Reading a minibinder interface on a DUF86 domain-containing protein

A tyrosine is the most distinctive residue of this site on the target, a DUF86 domain-containing protein. Its aromatic ring sits in a helix just after a loop, among neighbors that include several acidic side chains and an arginine. The binder is a helical miniprotein of 79 residues. All structures and outcomes here are computed predictions, with no measured affinity behind them.

Target sequence: MYYVNREQIMQRLAAIPETVDAFEHLSREWDGTLLQGLAQERALHLAIESVTDVGSCLIDGFLMRDASSYSDIIEIIRDEGVIGSDLAEPLLLLVALRRPLVQEYYAWRRRELHPLTARLGPLLVQFRDEVERYLEREL

Starting binder sequence: SESISAVLSSSATIREVAVEIAKQGGRLTPDQVEQAKEKAKDEGNDELYDEIAEAMDEHGDDPDFLSIKVIQILRRAIR

Here is the predicted structure of the unmutated complex.
Amino acid sequence: MYYVNREQIMQRLAAIPETVDAFEHLSREWDGTLLQGLAQERALHLAIESVTDVGSCLIDGFLMRDASSYSDIIEIIRDEGVIGSDLAEPLLLLVALRRPLVQEYYAWRRRELHPLTARLGPLLVQFRDEVERYLEREL
Amino acid sequence: SESISAVLSSSATIREVAVEIAKQGGRLTPDQVEQAKEKAKDEGNDELYDEIAEAMDEHGDDPDFLSIKVIQILRRAIR
Repeated sequence: MYYVNREQIMQRLAAIPETVDAFEHLSREWDGTLLQGLAQERALHLAIESVTDVGSCLIDGFLMRDASSYSDIIEIIRDEGVIGSDLAEPLLLLVALRRPLVQEYYAWRRRELHPLTARLGPLLVQFRDEVERYLEREL
Repeated sequence: SESISAVLSSSATIREVAVEIAKQGGRLTPDQVEQAKEKAKDEGNDELYDEIAEAMDEHGDDPDFLSIKVIQILRRAIR
């Protein structure tokens, strides 16, 4: 029997408040500078890492089905009731940015505010809250 | 991590390594994936060796997803 490492999941969730602050600042005060553009790229990448790393921990700890892709991580935790469909939908859009941000970084439109940046603050808070509630319910 | 690398280099079985990985969480480096494959080979666990090797062939260009797949393989092997 393998158990969920709650402490490891909580460590990853603890990074979310700083990332939320970044999204809220960027959305509110977007100025189109290179510096803000680079900050947005890093914030989006951190959000992707946080969500998929926590998702992987849950999949492994609760012995959910194997993930075949980063997007599949989101689908699995939705199907298992960790997160609702209303949260899963924007998180699937977020995870899809991984290839543009990481492998196609040279084509990213760095000076443009991405539509998800305005939405991700509250969505990441909701993700943390729903994961924490799942852990309380299932552990 | 250095702890997982030390266990991989020790006399621990691949099953014992998989348990330690599950306890610590996190990601495996490409070197640690290679070490896990070699340990499975050294133990004569051909099925586990083949599964890790296939994951390396399929996901070698994405070290982060390779780690995800190998951890899945190892956790199923200790059930």

In the starting model, the binder meets the target largely through its fifth helix and the loop leading into it, which lie along target Tyr70 and the target loop from Leu63 to Ser69. Binder Lys23 and Gln24 make backbone hydrogen bonds to target Asn5 and Gln8, and binder Arg27 forms salt bridges with target Glu49 and Asp53. Each trial edits the current lead, the best design so far, and is compared with it.

Trial 1 makes two edits in the binder's fifth helix, Asp64 to Asn and Ile68 to Leu. Asp64 forms a salt bridge with target Arg98 but also lies near the like charge of target Glu49, while Ile68 only grazes target Ser56, Tyr70 and Ile73. The pair is expected to hurt binding. The variant has no reliable pose, so its contacts cannot be read. Asn would remove the repulsion and the salt bridge together, and Leu branches differently from Ile, but either edit could be responsible.

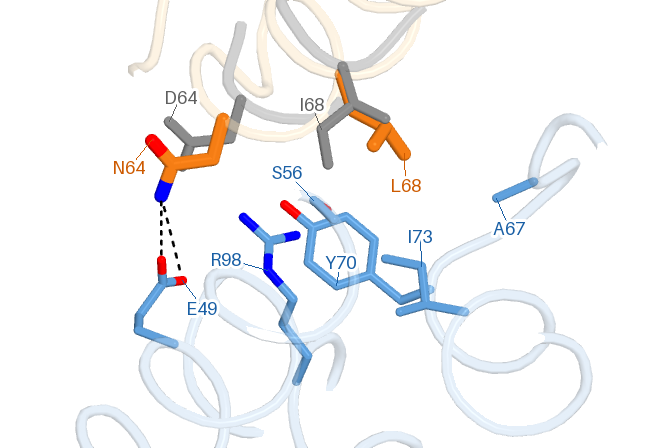
Binder Asp64 to Asn and Ile68 to Leu near target Glu49, Ser56, Tyr70 and Arg98, with old side chains gray, new ones orange and target residues blue. Here and below, any dashes link polar atoms that lie close in one sampled model; the text goes by what most predictions agree on, which may be fewer bonds.

Trial 2 changes binder Phe65 to Ile and Arg76 to Lys, both in the fifth helix. Phe65 rests against target Ser68, Ser69 and Tyr70, and its backbone hydrogen bonds to Tyr70. Arg76 pairs with target Asp66. Predicted affinity is much lower, and the binder cannot be placed with confidence. Ile lacks the flat face of a ring, and Lys keeps the charge but has less reach and fewer hydrogen bond donors than Arg. Either loss could matter.

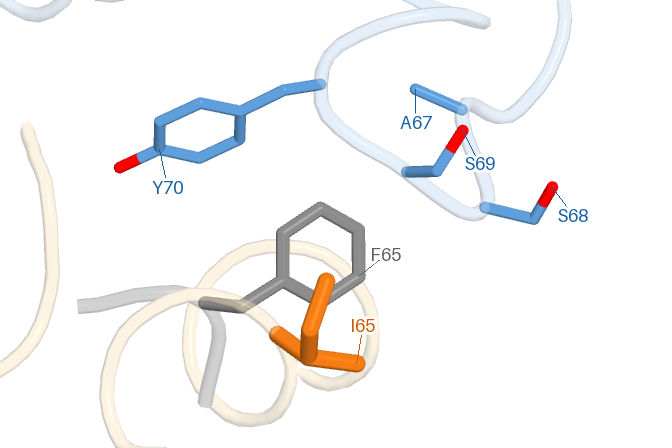
Binder Phe65 to Ile beside target Ala67, Ser68, Ser69 and Tyr70.

Trial 3 replaces binder Arg75, near the end of that helix, with Leu. The arginine lies against target Asp60 and hydrogen bonds to its backbone. Predicted binding is about the same. Leu keeps the packing without the hydrogen bond, which suggests that the bond adds little in this design. The starting sequence remains the current lead.

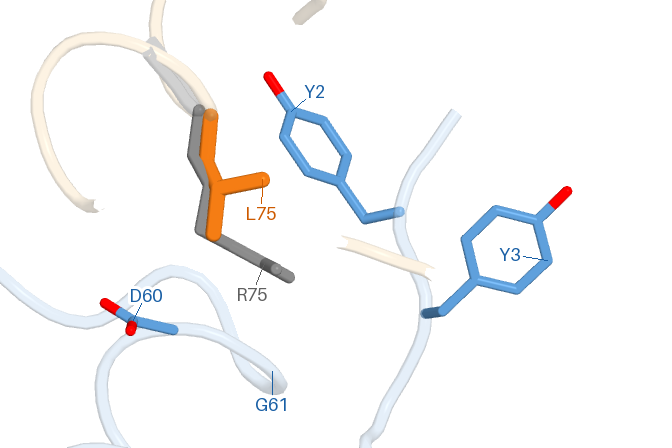
Binder Arg75 to Leu with target Tyr2, Tyr3, Asp60 and Gly61.

Trial 4 combines binder Lys69 to Gly with Arg76 to Gln. Lys69 hydrogen bonds to the backbone of target Ala67, and Arg76 holds the salt bridge to target Asp66. Together the edits are predicted to diminish binding sharply, and no dependable pose emerges. Glycine removes a side chain and tends to destabilize a helix, while neutral Gln cannot form a salt bridge. Both explanations are plausible, and this trial cannot separate them.

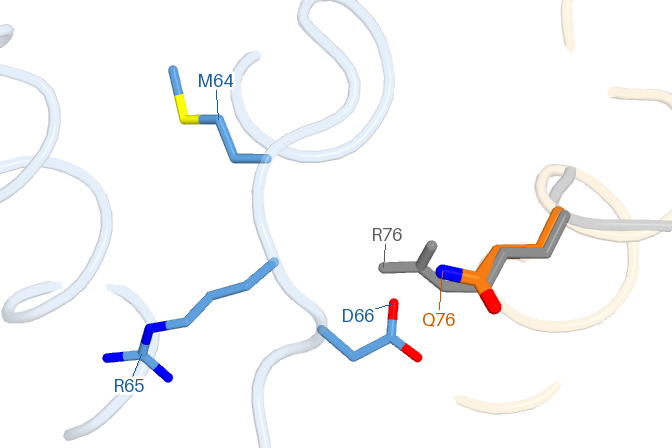
Binder Arg76 to Gln near target Met64, Arg65 and Asp66, with the variant superimposed on the lead's pose.

In trial 5, binder Arg79 becomes Lys. This residue ends the chain and leans on target Leu63. The edit is expected to make little difference. Lys finds no lasting partner on the target, so the contact with Leu63 seems dispensable, as contacts made by a mobile chain end often are.

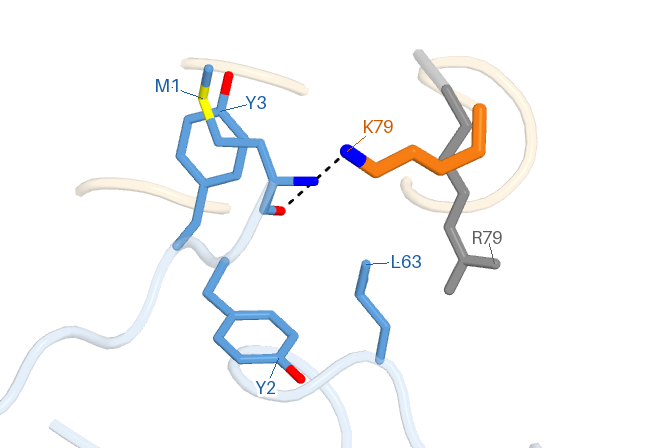
Binder Arg79 to Lys with target Met1, Tyr2, Tyr3 and Leu63.

Trial 6 changes binder Asp62 to Leu, in the loop before the fifth helix. The aspartate hydrogen bonds to target Tyr70 and forms a salt bridge with target Arg98. By the score, the variant is far inferior, and its placement on the target becomes uncertain. Here a single edit accounts for the result. A hydrocarbon side chain can neither accept a hydrogen bond nor balance the arginine's charge, so the likely cause is the loss of a polar anchor, although the loop's shape may also suffer.

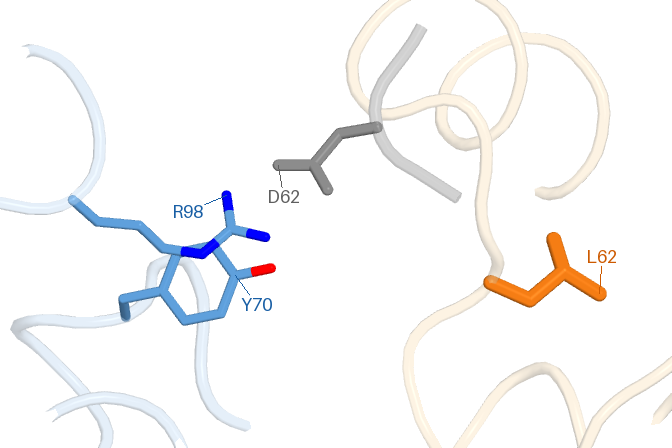
Binder Asp62 to Leu beside target Tyr70 and Arg98, with the variant superimposed on the lead's pose.

Trial 7 turns to the binder's second helix with Arg15 to Ile. Arg15 has no persistent contact with the target. Predicted affinity is essentially unchanged. Ile makes no such contact either, which probably explains why so large a change in chemistry passes unnoticed.

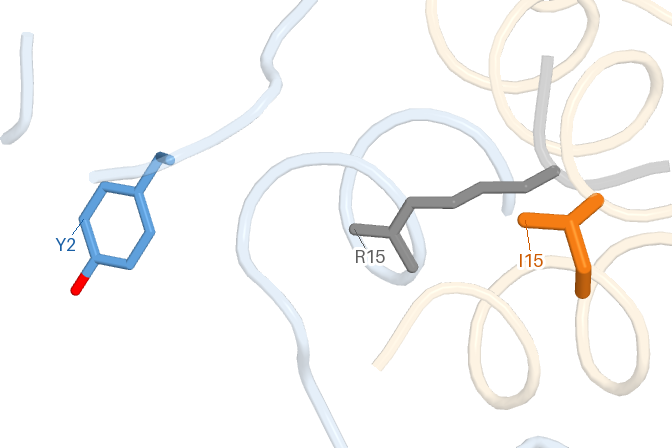
Binder Arg15 to Ile near target Tyr2.

Trial 8 edits the same helix, changing binder Lys23 to Arg. Lys23 hydrogen bonds through its backbone to target Asn5. The variant is roughly level with the current lead by the score. Arg keeps that bond, as is reasonable when the charge is conserved and the interaction uses main-chain atoms.

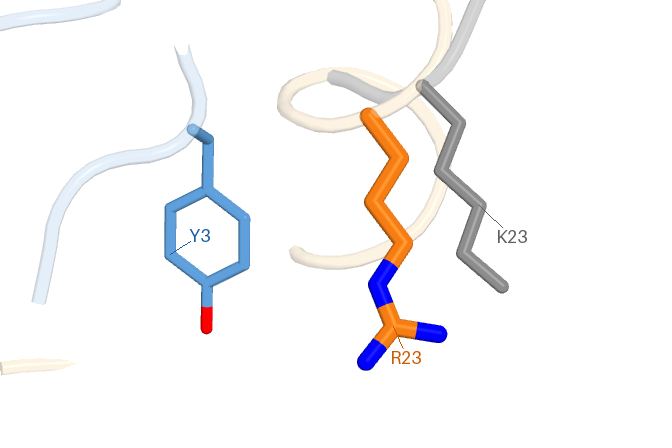
Binder Lys23 to Arg near target Tyr3.

Trial 9 changes binder Arg75 to Val, again replacing the side chain that packs against target Asp60 and bonds to its backbone. This is expected neither to help nor to hurt appreciably. Val keeps the packing, and binder Arg76 gains a hydrogen bond to the backbone of target Met64. With both Leu and Val tolerated, position 75 appears not to need a charge in the starting design.

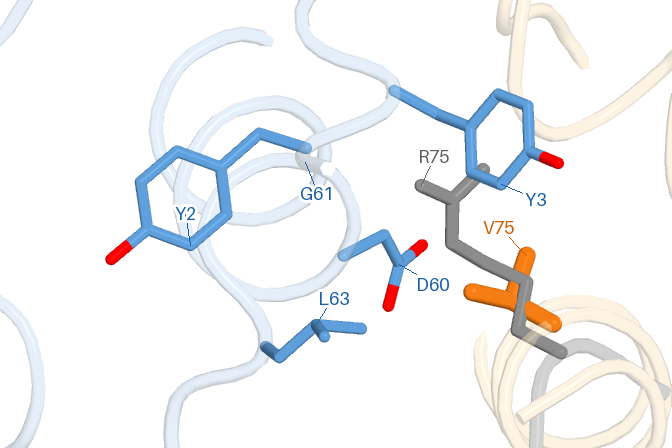
Binder Arg75 to Val with target Tyr2, Tyr3, Asp60, Gly61 and Leu63.

Trial 10 pairs binder Phe65 to Ile with Arg79 to Tyr. Phe65 covers target Ser68, Ser69 and Tyr70, while Arg79 touches target Leu63. The combination is expected to hurt badly, and it yields no trustworthy pose. Suspicion falls on Ile65, since trial 2 shares it and position 79 accepted Lys. Tyr is quite unlike Lys, however, so it may contribute too.

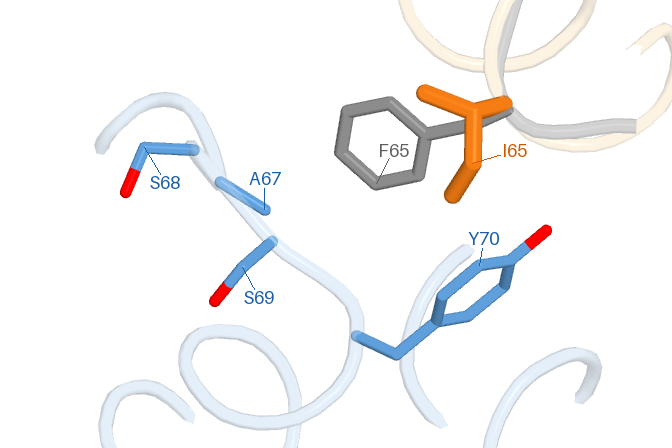
Binder Phe65 to Ile beside target Ser68, Ser69 and Tyr70, with the variant superimposed on the lead's pose.

Trial 11 changes binder Ala77 to Leu, late in the fifth helix, where the alanine makes no sustained contact with the target. The edit is predicted to boost binding. Leu does not engage the target either, so its contacts do not explain the gain. The larger side chain might steady the helix against the rest of the binder, but that is conjecture. Leu77 is carried forward in the new current lead.

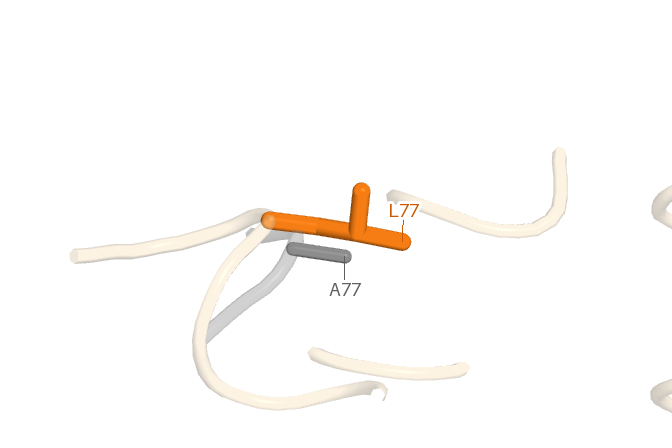
Binder Ala77 to Leu, with no target residue close enough to be drawn.

Trial 12 changes binder Phe65 to Met, replacing the ring that lies over target Ser68, Ser69 and Tyr70. Predicted affinity is lower. Met keeps the backbone hydrogen bond and still packs against Ser69 and Tyr70, but it loses Ser68. Farther along, binder Arg75 takes over the contact with target Leu63 from Arg79. A slender, flexible chain probably covers this patch less well than a broad ring, an inference that also fits the Ile variants. The current lead keeps Phe65.

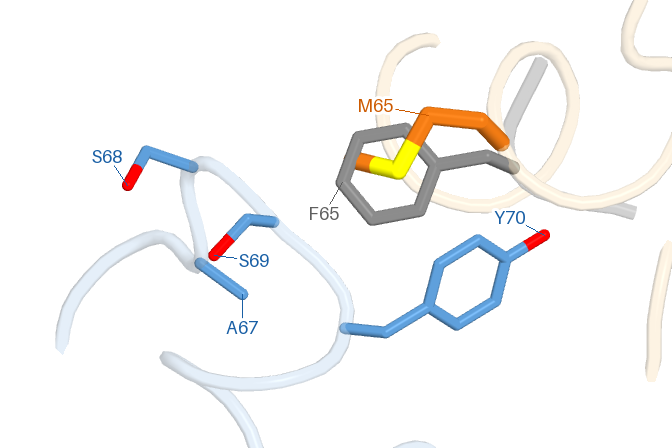
Binder Phe65 to Met with target Ala67, Ser68, Ser69 and Tyr70.

Trial 13 makes the binder edits Asp64 to Lys and Lys69 to Gln. Asp64 still sits between an attraction to target Arg98 and a repulsion from target Glu49, and in the current lead Lys69 only brushes target Ala67. The variant is far superior by the score. Lys64 forms salt bridges with target Glu49 and Asp53, hydrogen bonds to Thr52 and the backbone of Glu49, and packs along Glu49 and Tyr70. Gln69 lightly touches target Ala67 and Ser68. Elsewhere, binder Ile68 settles against target Ser56, and binder Ile78 loses its contact with target Tyr3.

The charge reversal is the likelier source of the gain, since a long, positive side chain can turn repulsion from an acidic patch into attraction. Neutral Asn in trial 1 could not have formed those salt bridges. Still, neither Lys64 nor Gln69 is tested alone, so the credit belongs to the pair, and both join Leu77 in the current lead.

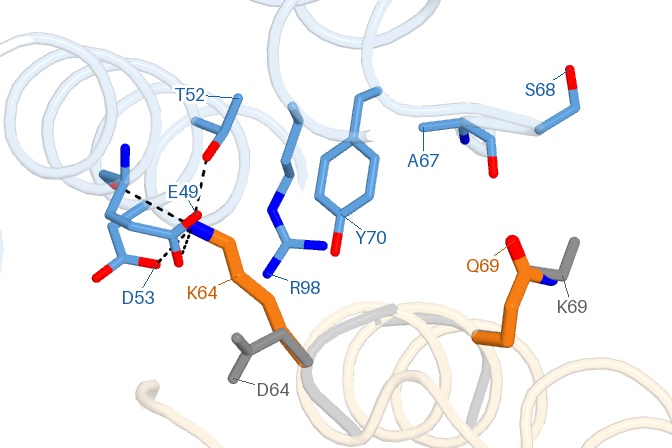
Binder Asp64 to Lys and Lys69 to Gln among target Glu49, Thr52, Asp53, Ala67, Ser68, Tyr70 and Arg98.

Trial 14 changes binder Glu51 to Asp in the fourth helix, where the glutamate has no regular partner on the target. Predicted binding hardly moves. Asp also stays clear of the target, and shortening a distant side chain while keeping its charge presumably disturbs little.

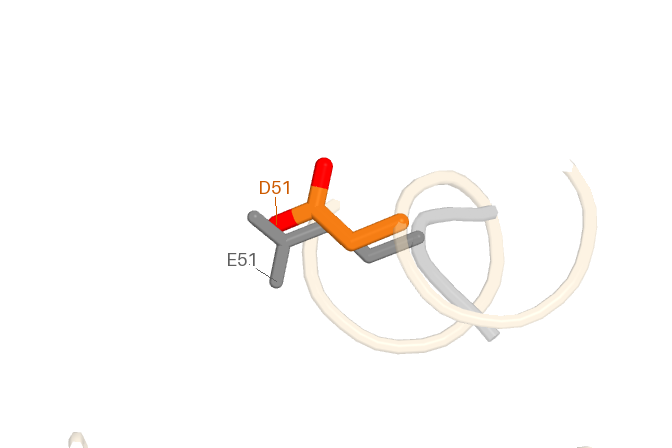
Binder Glu51 to Asp, with no target residue near enough to appear.

Trial 15 combines binder Phe65 to Ile with Gln72 to Arg. Phe65 occupies its patch on target Ser68, Ser69 and Tyr70, while Gln72 packs against target Asp66 and hydrogen bonds to the backbone of Ala67. These edits are predicted to diminish binding greatly, leaving the pose unresolved. Ile65 has now accompanied a large drop with three different partners, which suggests that its short, branched shape suits the patch poorly. It never appears alone, though, and the longer Arg72 could also fit badly against the target loop.

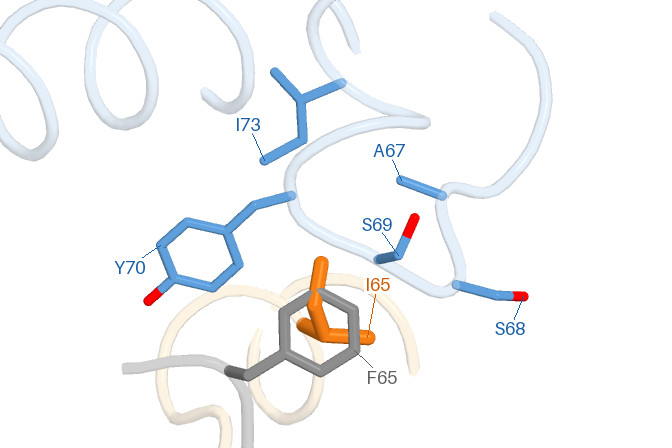
Binder Phe65 to Ile with target Ala67, Ser68, Ser69, Tyr70 and Ile73.

Trial 16 changes binder Thr13 to Ser, in a loop where the threonine does not hold on to the target. The two designs are about equal by the score. Ser is likewise out of contact and keeps the hydroxyl, so the missing methyl group seems unimportant. The current lead stands.

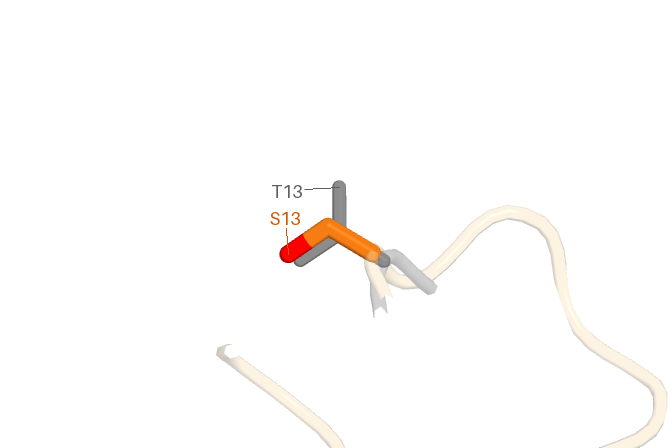
Binder Thr13 to Ser, with no target residue within drawing range.

The best design overall comes from trial 13 and carries Asp64 to Lys, Lys69 to Gln and Ala77 to Leu. Its predicted binding is far better than that of the start, and its interface is modelled with confidence.

Final binder sequence: SESISAVLSSSATIREVAVEIAKQGGRLTPDQVEQAKEKAKDEGNDELYDEIAEAMDEHGDDPKFLSIQVIQILRRLIR

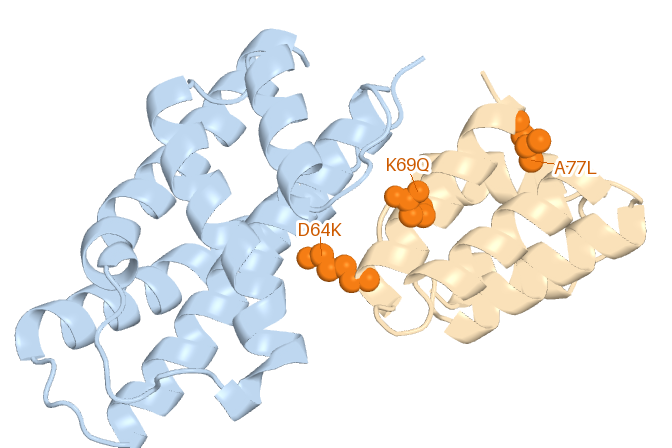
The whole final complex, with the target pale blue, the binder pale orange and the side chains that differ from the start shown as orange spheres.

The predictions favor a binder that surrounds target Tyr70 and matches the charges on either side of it. That means an acidic Asp at binder position 62 for target Tyr70 and Arg98, and a broad aromatic Phe at 65 for target Ser68, Ser69 and Tyr70. At 64 they favor a long, positive Lys, tested together with Gln69, which joins binder Arg27 in pairing with target Glu49 and Asp53. They also favor Leu77, for reasons the contacts leave open.

Along the helix, the best model uses nonpolar binder Ile68 against target Ser56, polar Gln72 at target Asp66 and Ala67, and positive Arg76 at Asp66, though none of these is edited in isolation. Binder Arg75 bridges to target Asp60 and Asp66 in that model, even though nonpolar replacements are tolerated in the starting design. The tested swaps at binder positions 13, 15, 23, 51 and, with Lys, 79 matter little. The predictions argue against Leu at 62 and Met at 65 and, less directly, against Ile at 65, Gly at 69, giving up Arg76, or leaving a negative charge facing the target's acidic patch.